The target was the single-stranded DNA-binding protein of Neisseria, a protein that coats exposed DNA during replication. The site combined one face of a helix with neighbouring strands and loops, and the binder was a nanobody. All structures and outcomes described here came from model predictions, and none was measured in an experiment.

Target sequence: MPYDNTLHLMGFLGSDPEGGYFNDGTAHAKLSLAVNEKRRGRNGEQIEHTEWFSILLREKSAEFAMQYLKKGNCVSVWGSIWSRHFTDKQGSERTLYEVRGNKVKFISAKQSEVSERDTGDGGAAAYLG

Starting nanobody: QVQLQESGGGLVAAGGSLRLSCAASGNTSSIAPMGWYRQAPGKERELVASIGRSGFAFYADSVKGRFTISRDNAKNTVYLAMASLKPEDTAVYYCAAVSGSGRYRFTPRGGNIDYWGQGTQVTVSS

In silico complex, binder last:
């Protein structure tokens, strides 16, 4: 049965990654990713919009994020989008959309637009695939 | 409660190789990242390498390309294969582990480490 559920996002982390290991030993991490877009409006004015995404990582990608990534880092994430359904404390049914990342790449640190003066130990290991 | 037992230290000539082992015992279901720190006389303890349960490995710049960390999750054992050893690698090597609950990270000086081994001496002679 054919299907496709893929996305790619690139943006900046709004906080340090949060995570750990589940009871079954699976590594997990959560990223808060800001994707900022600038475009021209109908009248030529500059419009700026920031969209926030919650990215869930598992296994090696989670371990990489927890060891290397921090607030302000620019990253690329490849993954899929999923809905999660739950009942809140008031008994109301809710739906939350989440991005499940399967690949994360470190792009740059906050104070560096393109390169980092001392990122030697992070270079080759920053891309896990 | 978790106990870490290192083995494999010793005296080796410069350019030689050595393999350290660290076996975890006790309540090992709470153990997730493991790694190695070292402390030379008169110096601060420093991170050498770490590895998560999923196999992501991290290395300090001073040992990249010469040291390899690996783990056997079934045996709860982590290994450090050290090649091309130099006199400056002389230190006491400590096995380290972090509980898998909550946030974790191997910091350069080990302030976040939950469990330490007793240490094993590695001496590299000229």
């Amino acid at each position: 049965m054919p299907y496709d559920n893929t996305l790619h996002l690139m943006g900046f982390l709004g906080s340090d990654p949060e995570g750990g290991y589940f009871n079954d030993g699976t590594a997990h991490a959560k990223l808060s990713l800001a994707v900022n877009e600038k475009r021209r409006g109908r009248n030529g004015e500059q419009i700026e919009h920031t969209e926030w995404f919650s990215i869930l990582l598992r296994e090696k990608s989670a371990e990489f994020a927890m060891q290397y990534l921090k607030k302000g880092n620019c990253v690329s994430v490849w993954g899929s989008i999923w809905s999660r359904h739950f009942t809140d404390k008031q008994g109301s049914e809710r739906t939350l959309y989440e991005v499940r990342g399967n690949k994360v790449k470190f792009i740059s640190a906050k104070q560096s637009e393109v390169s980092e003066r001392d990122t030697g130990d992070g270079g080759a290991a920053a891309y896990l695939g | 409660q978790v106990q870490l037992q290192e083995s494999g230290g010793g005296l080796v000539a410069a350019g030689g190789s050595l393999r350290l082992s660290c076996a975890a015992s006790g309540n090992t279901s709470s153990i997730a990242p493991m790694g190695w720190y070292r402390q030379a006389p008169g110096k601060e303890r420093e991170l050498v390498a770490s590895i998560g349960r999923s196999g992501f490995a991290f290395y300090a710049d001073s040992v990249k390309g010469r040291f390899t960390i690996s783990r056997d999750n079934a045996k709860n054992t982590v290994y450090l294969a050290m090649a091309s050893l130099k006199p400056e690698d002389t230190a006491v090597y400590y096995c380290a582990a972090v509980s898998g609950s909550g946030r974790y990270r191997f910091t350069p000086r080990g302030g976040n480490i939950d469990y330490w081994g007793q240490g094993t001496q590695v001496t590299v002679s000229s």

Residues are numbered sequentially along each chain, not by an antibody scheme. The target's helix presented K60, E63, F64, M66, Q67 and Y68, and a nearby strand presented Y21. At the start, the nanobody's CDR1 lay against Y21, its CDR2 ran along the helix, and its CDR3 reached both. Each trial mutated the nanobody and was compared with the parent sequence, the best design up to that point.

## Trial 1: CDR1 and CDR2

P33I with R53Q was predicted to weaken binding greatly. Binder P33 and R53 had both rested against target Y21, and R53 had made backbone hydrogen bonds to target Y21 and E63. The variant could not be placed reliably. Losing proline's rigidity or arginine's charge may have mattered, but the two effects were not separated.

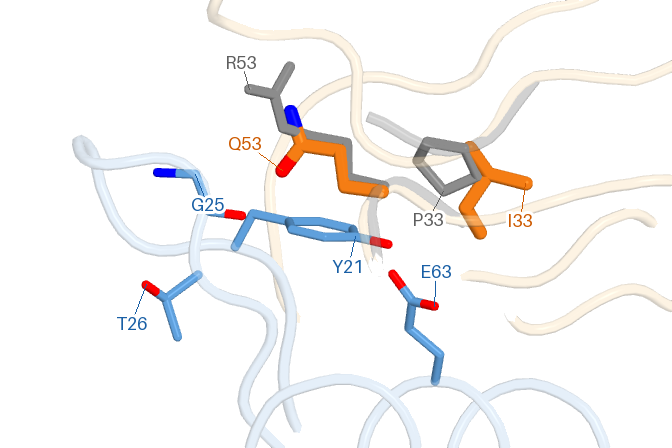
P33I and R53Q beside target Y21, G25, T26 and E63, with old side chains gray, new ones orange and target residues blue. The close-ups each come from a single predicted structure, whose polar contacts are dashed; the discussion ignores those that don't recur across predictions.

## Trial 2: CDR3

S101G gave a predicted gain and entered the parent sequence. Neither serine nor glycine held a steady contact with the target. Elsewhere, binder Y104 gained packing on target G19 and a hydrogen bond to the backbone of target H28, while binder F56 lost target L128. Glycine permits backbone angles that other residues resist, so it may have let CDR3 settle more comfortably.

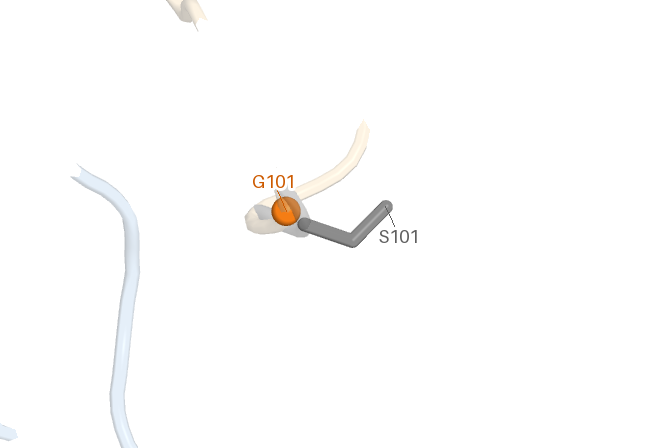
S101G, with no target residue close enough to be drawn.

## Trial 3: CDR2 and CDR3

G52A with R105K scored far below the parent sequence. Binder G52 had only grazed target Y21 and E63, and binder R105 had lain against target Q67. No dependable pose emerged. An added methyl group may have crowded CDR2, or lysine may have replaced arginine poorly despite keeping its charge.

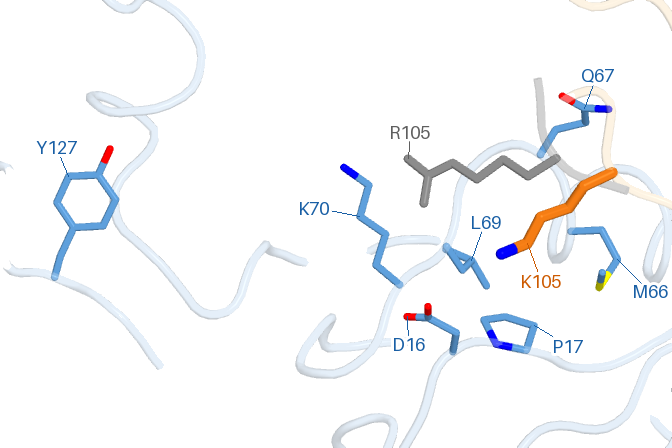
R105K near target M66, Q67, L69 and K70.

## Trial 4: CDR2 and CDR3

Predicted affinity was much lower with F56Y and R105L. Binder F56 had covered target E63, F64, Q67 and Y68, while R105 had touched target Q67. Tyrosine adds a hydroxyl that is costly to bury without a partner, and leucine removes a charge. With the variant's position uncertain, neither explanation could be checked.

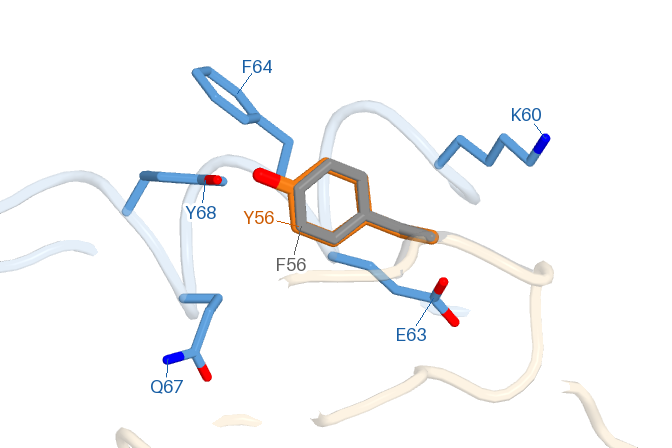
F56Y against target K60, E63, F64, Q67 and Y68.

## Trial 5: All three CDRs

P33G, F56R and P108S together were predicted to destabilize the complex severely. The original binder residues had contacted target Y21, the helix and target Y127, respectively, and no convincing arrangement replaced those contacts. Removing two prolines could have loosened the loops, while arginine brought charge to a partly aromatic patch.

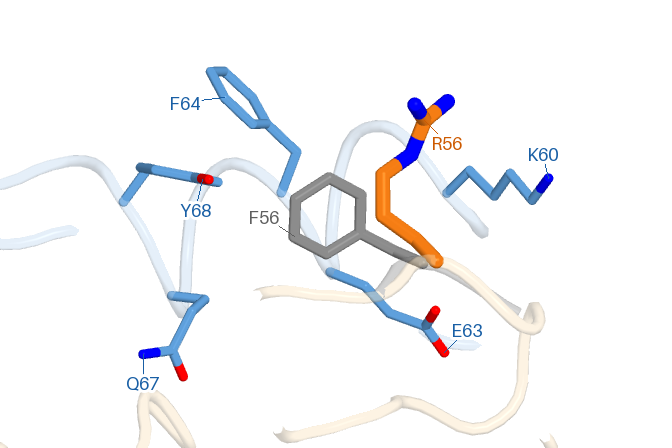
F56R beside target K60, E63, F64, Q67 and Y68.

## Trial 6: All three CDRs

Combining P33I, F56R and T107Q produced a large predicted loss. Binder T107 had made no steady contact, whereas P33 and F56 had sat on target Y21 and the helix. The binding mode was again unresolved. P33I and F56R had each appeared in an earlier losing combination, which made them suspects without isolating either.

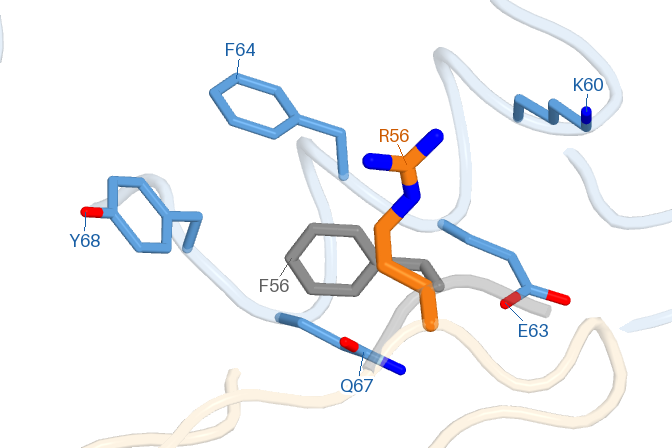
F56R and the surrounding target residues K60, E63, F64, Q67 and Y68.

## Trial 7: CDR3

P108L left predicted affinity essentially unchanged and was not kept. Leucine gave up proline's contact with target Y127. Binder R103 picked up target E18, while binder Y104 lost target G19 and H28. The Y127 contact therefore appeared dispensable.

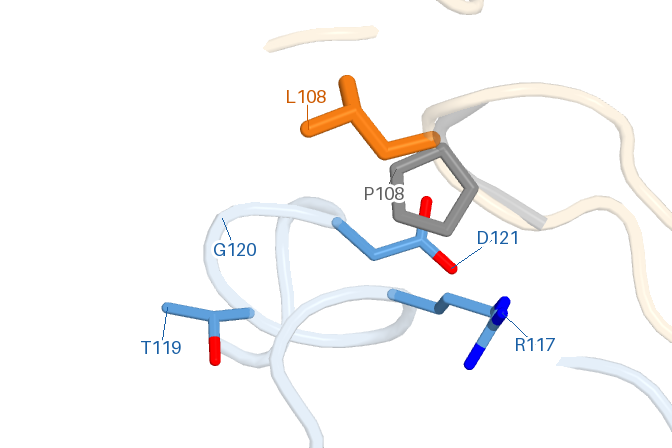
P108L near target R117, T119, G120 and D121.

## Trial 8: CDR3

R103Y was predicted to weaken binding sharply. Binder R103 had formed a salt bridge with target D16 and leaned on target M66, and the variant had no trustworthy pose. Tyrosine cannot form that ion pair, and its rigid ring may have fitted poorly where a flexible chain had lain.

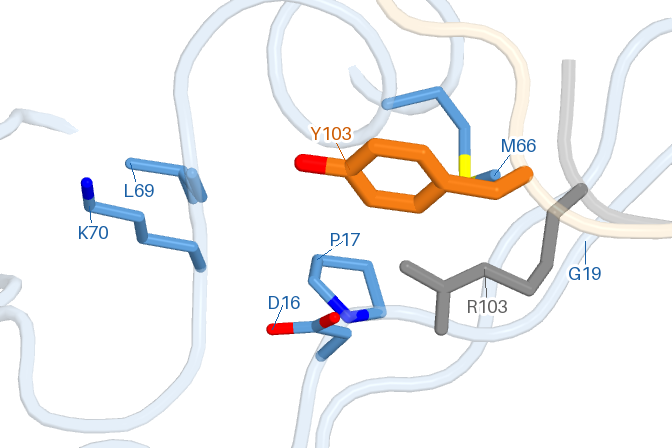
R103Y near target D16, P17, G19 and M66.

## Trial 9: CDR2

With S54T, the design scored far below the parent sequence. Binder S54 had nestled against target E59, K60 and E63, hydrogen bonding to E63 through both side chain and backbone. Threonine retains the hydroxyl, yet the complex could not be modelled with confidence. Its branch next to the backbone may have disturbed the turn in CDR2.

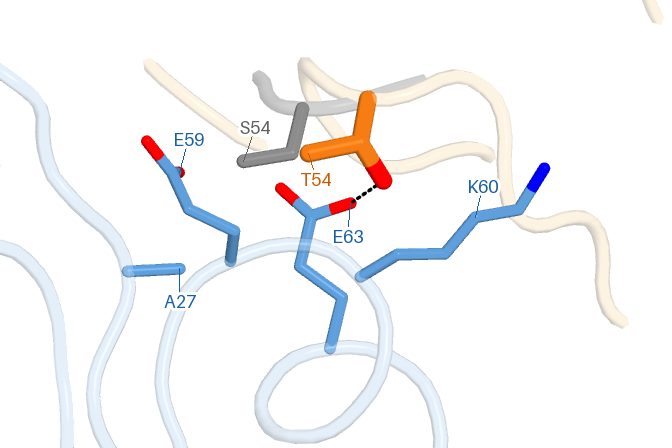
S54T among target A27, E59, K60 and E63.

## Trial 10: CDR2 and CDR3

A large predicted loss followed F58I, G101L and R105S. Binder F58 had packed against target Q67 and Y68, R105 had touched target Q67, and G101 had lacked a steady partner. The model found no reliable placement. Reduced cover on the helix or a less flexible CDR3 could have been responsible.

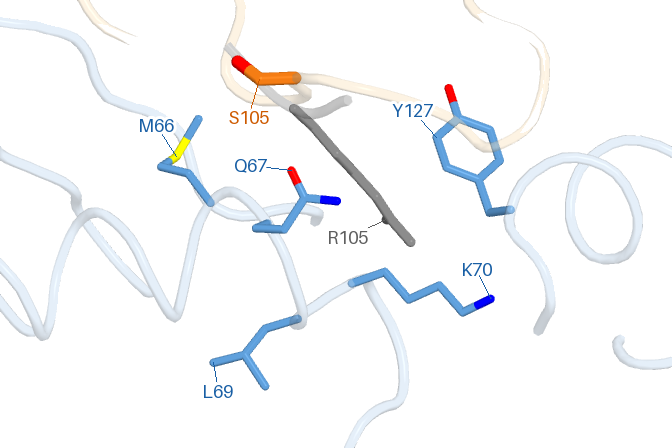
R105S near target M66, Q67, L69 and K70.

## Trial 11: CDR3

G101S with F106Y was predicted to destabilize the complex. Binder position 106 kept its backbone hydrogen bond to target Q67, and position 101 still had no steady contact. Binder Y104 lost its bond to target H28, which had appeared with S101G. Undoing that earlier mutation might account for the loss, so tyrosine's own effect remained unclear.

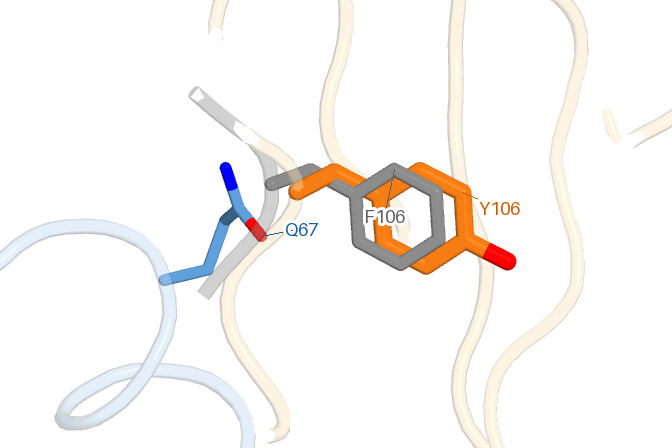
F106Y beside target Q67.

## Trial 12: CDR2

S54F with F56V was predicted to strengthen binding, and both mutations joined the parent sequence. Binder F54 gave up serine's side-chain hydrogen bond but added packing on target Y21, T26 and A27, spanning strand and helix. The smaller binder V56 still met target E63, F64 and Y68, and exchanged Q67 for K60. Both positions kept their backbone bonds to E63, and binder A57 gained one to target Y68.

The gain came despite lost CDR3 contacts, including the salt bridge from binder R103 to target D16. Moving the aromatic bulk along CDR2 probably improved its fit, although neither mutation was tested alone.

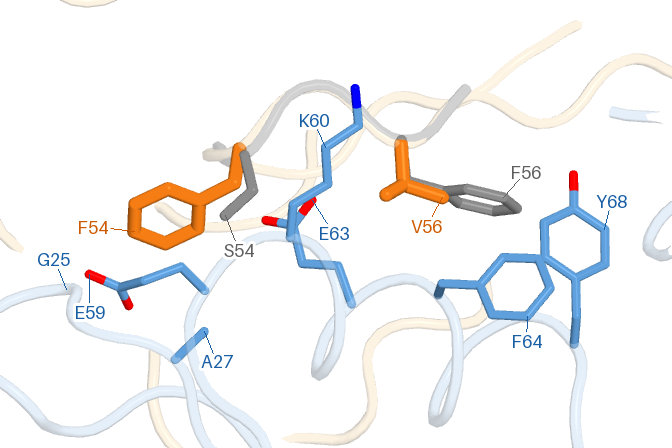
S54F and F56V against target A27, E59, K60, E63, F64 and Y68.

## Trial 13: CDR3

Predicted affinity was higher with V98M, Y104N and R105V, and all three were carried forward. Binder Y104 had spread over target G20, Y21, A62, E63 and M66. The smaller N104 touched only Y21 and hydrogen bonded to its backbone. Binder V105 lost arginine's hydrogen bond to the target Q67 backbone but packed on both M66 and Q67. Position 98 made no steady contact before or after.

Binder G102 also gained a backbone-to-backbone bond with target Y21, and binder R103 came to rest on target M66. Smaller side chains may have let the loop approach the strand more closely, but the credit belonged to the set.

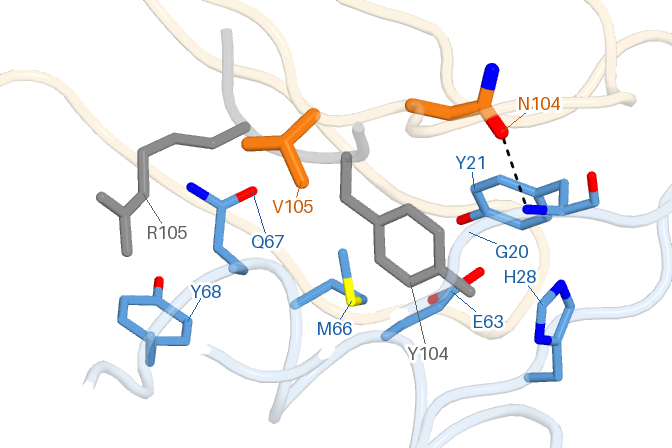
Y104N and R105V near target G20, Y21, E63, M66 and Q67.

## Trial 14: CDR1 and CDR2

P33L with F58N scored far below the parent sequence. Binder L33 only skimmed target Y21, where proline had packed. Binder N58 stayed on target Q67 but replaced packing on Y68 with a hydrogen bond, and binder R103 gained a backbone bond to target G19. The new polar contacts apparently did not repay the lost packing on two tyrosines.

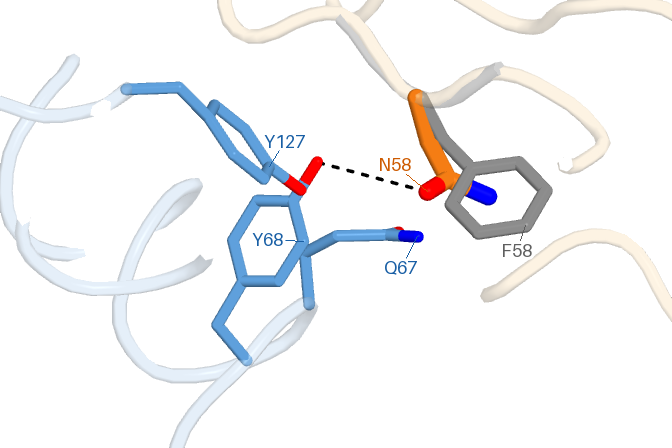
F58N near target Q67, Y68 and Y127.

## Trial 15: CDR3

T107I brought a predicted loss. Neither residue held a steady target contact, but the pose shifted. Binder F58 left target Q67 and Y68, and binder R103 left target M66. In exchange, binder V56 reached target Q67 and binder F106 reached target G20 and Y21. The effect was probably indirect, through the shape of CDR3.

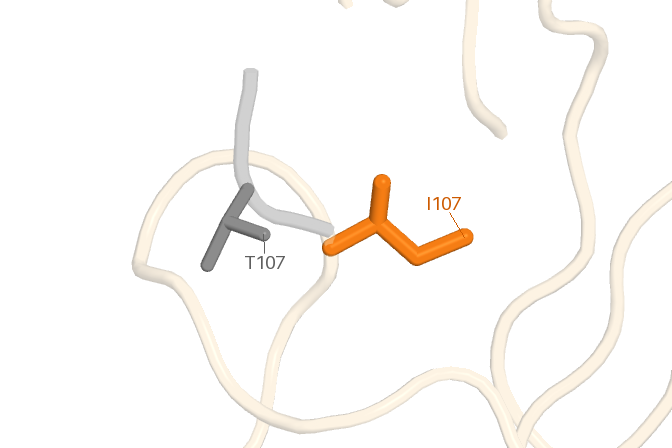
T107I, with no target residue near enough to be shown.

## Trial 16: CDR1

P33L alone was predicted to weaken binding, though less than when paired with F58N. Leucine still packed on target Y21, but binder N104 lost its packing there and binder V105 lost target M66. Proline's compact ring may have helped the neighbouring loops fit around Y21.

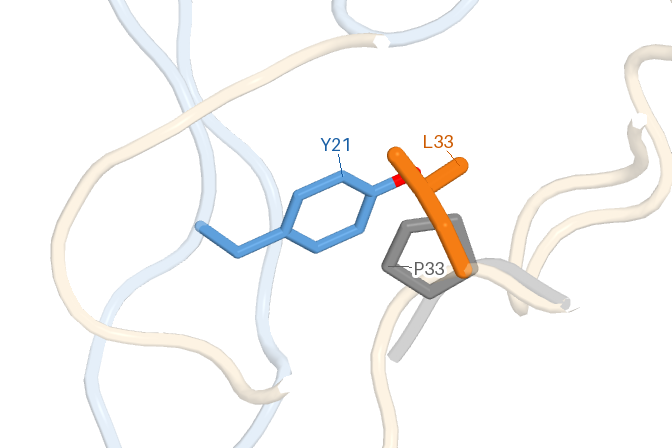
P33L beside target Y21.

## Trial 17: CDR2

Predicted affinity was lower with F58N alone. Asparagine retained contact with target Q67 but lost Y68, suggesting that a small amide could not replace the aromatic surface. Both mutations of trial 14 thus carried a cost of their own.

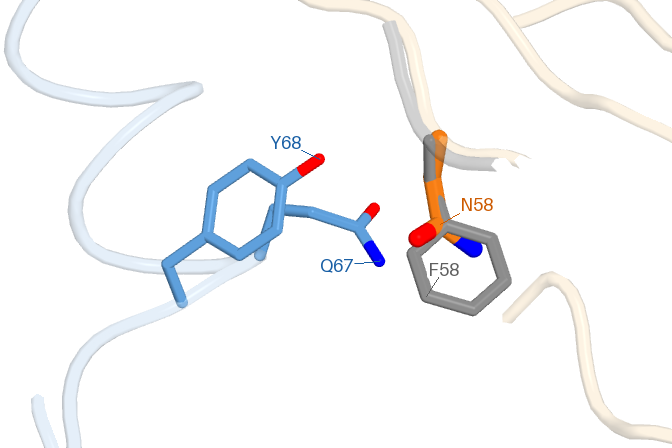
F58N beside target Q67 and Y68.

## What the predictions favor

The best design came from trial 13 and carried S54F, F56V, V98M, S101G, Y104N and R105V. It scored far above the starting nanobody, and its predicted interface was moderately confident.

Final sequence: QVQLQESGGGLVAAGGSLRLSCAASGNTSSIAPMGWYRQAPGKERELVASIGRFGVAFYADSVKGRFTISRDNAKNTVYLAMASLKPEDTAVYYCAAMSGGGRNVFTPRGGNIDYWGQGTQVTVSS

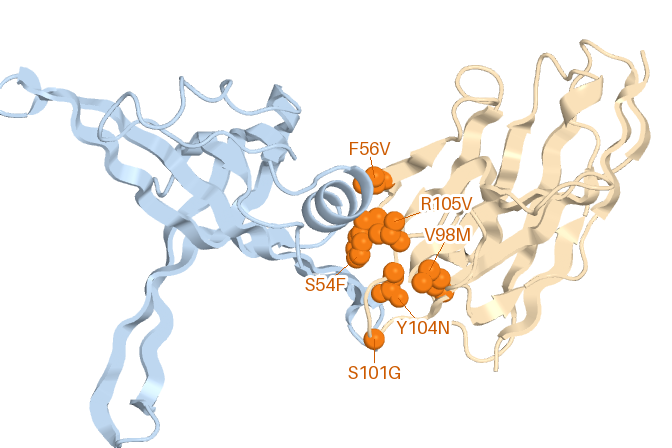
The final complex, with the target pale blue, the binder pale orange and side chains that differ from the start as orange spheres.

On the target's helix, the predictions favored a CDR2 whose backbone hydrogen bonded to E63 and Y68 while nonpolar side chains covered the surface. That meant an aromatic ring at binder position 54 paired with a compact valine at 56, and phenylalanine at 58 against target Q67 and Y68.

Around target Y21, they favored proline at binder position 33 and glycines at 101 and 102, whose backbones bonded to the strand. A small polar residue at 104 and a small nonpolar one at 105 worked in combination with M98. Binder R103 and V105 covered target M66, and the salt bridge to target D16 was not required.

The predictions argued against leucine at binder position 33, threonine at 54, asparagine at 58, tyrosine at 103 and isoleucine at 107, each tested alone. Arginine or tyrosine at 56 also warranted caution, although both appeared only alongside other mutations.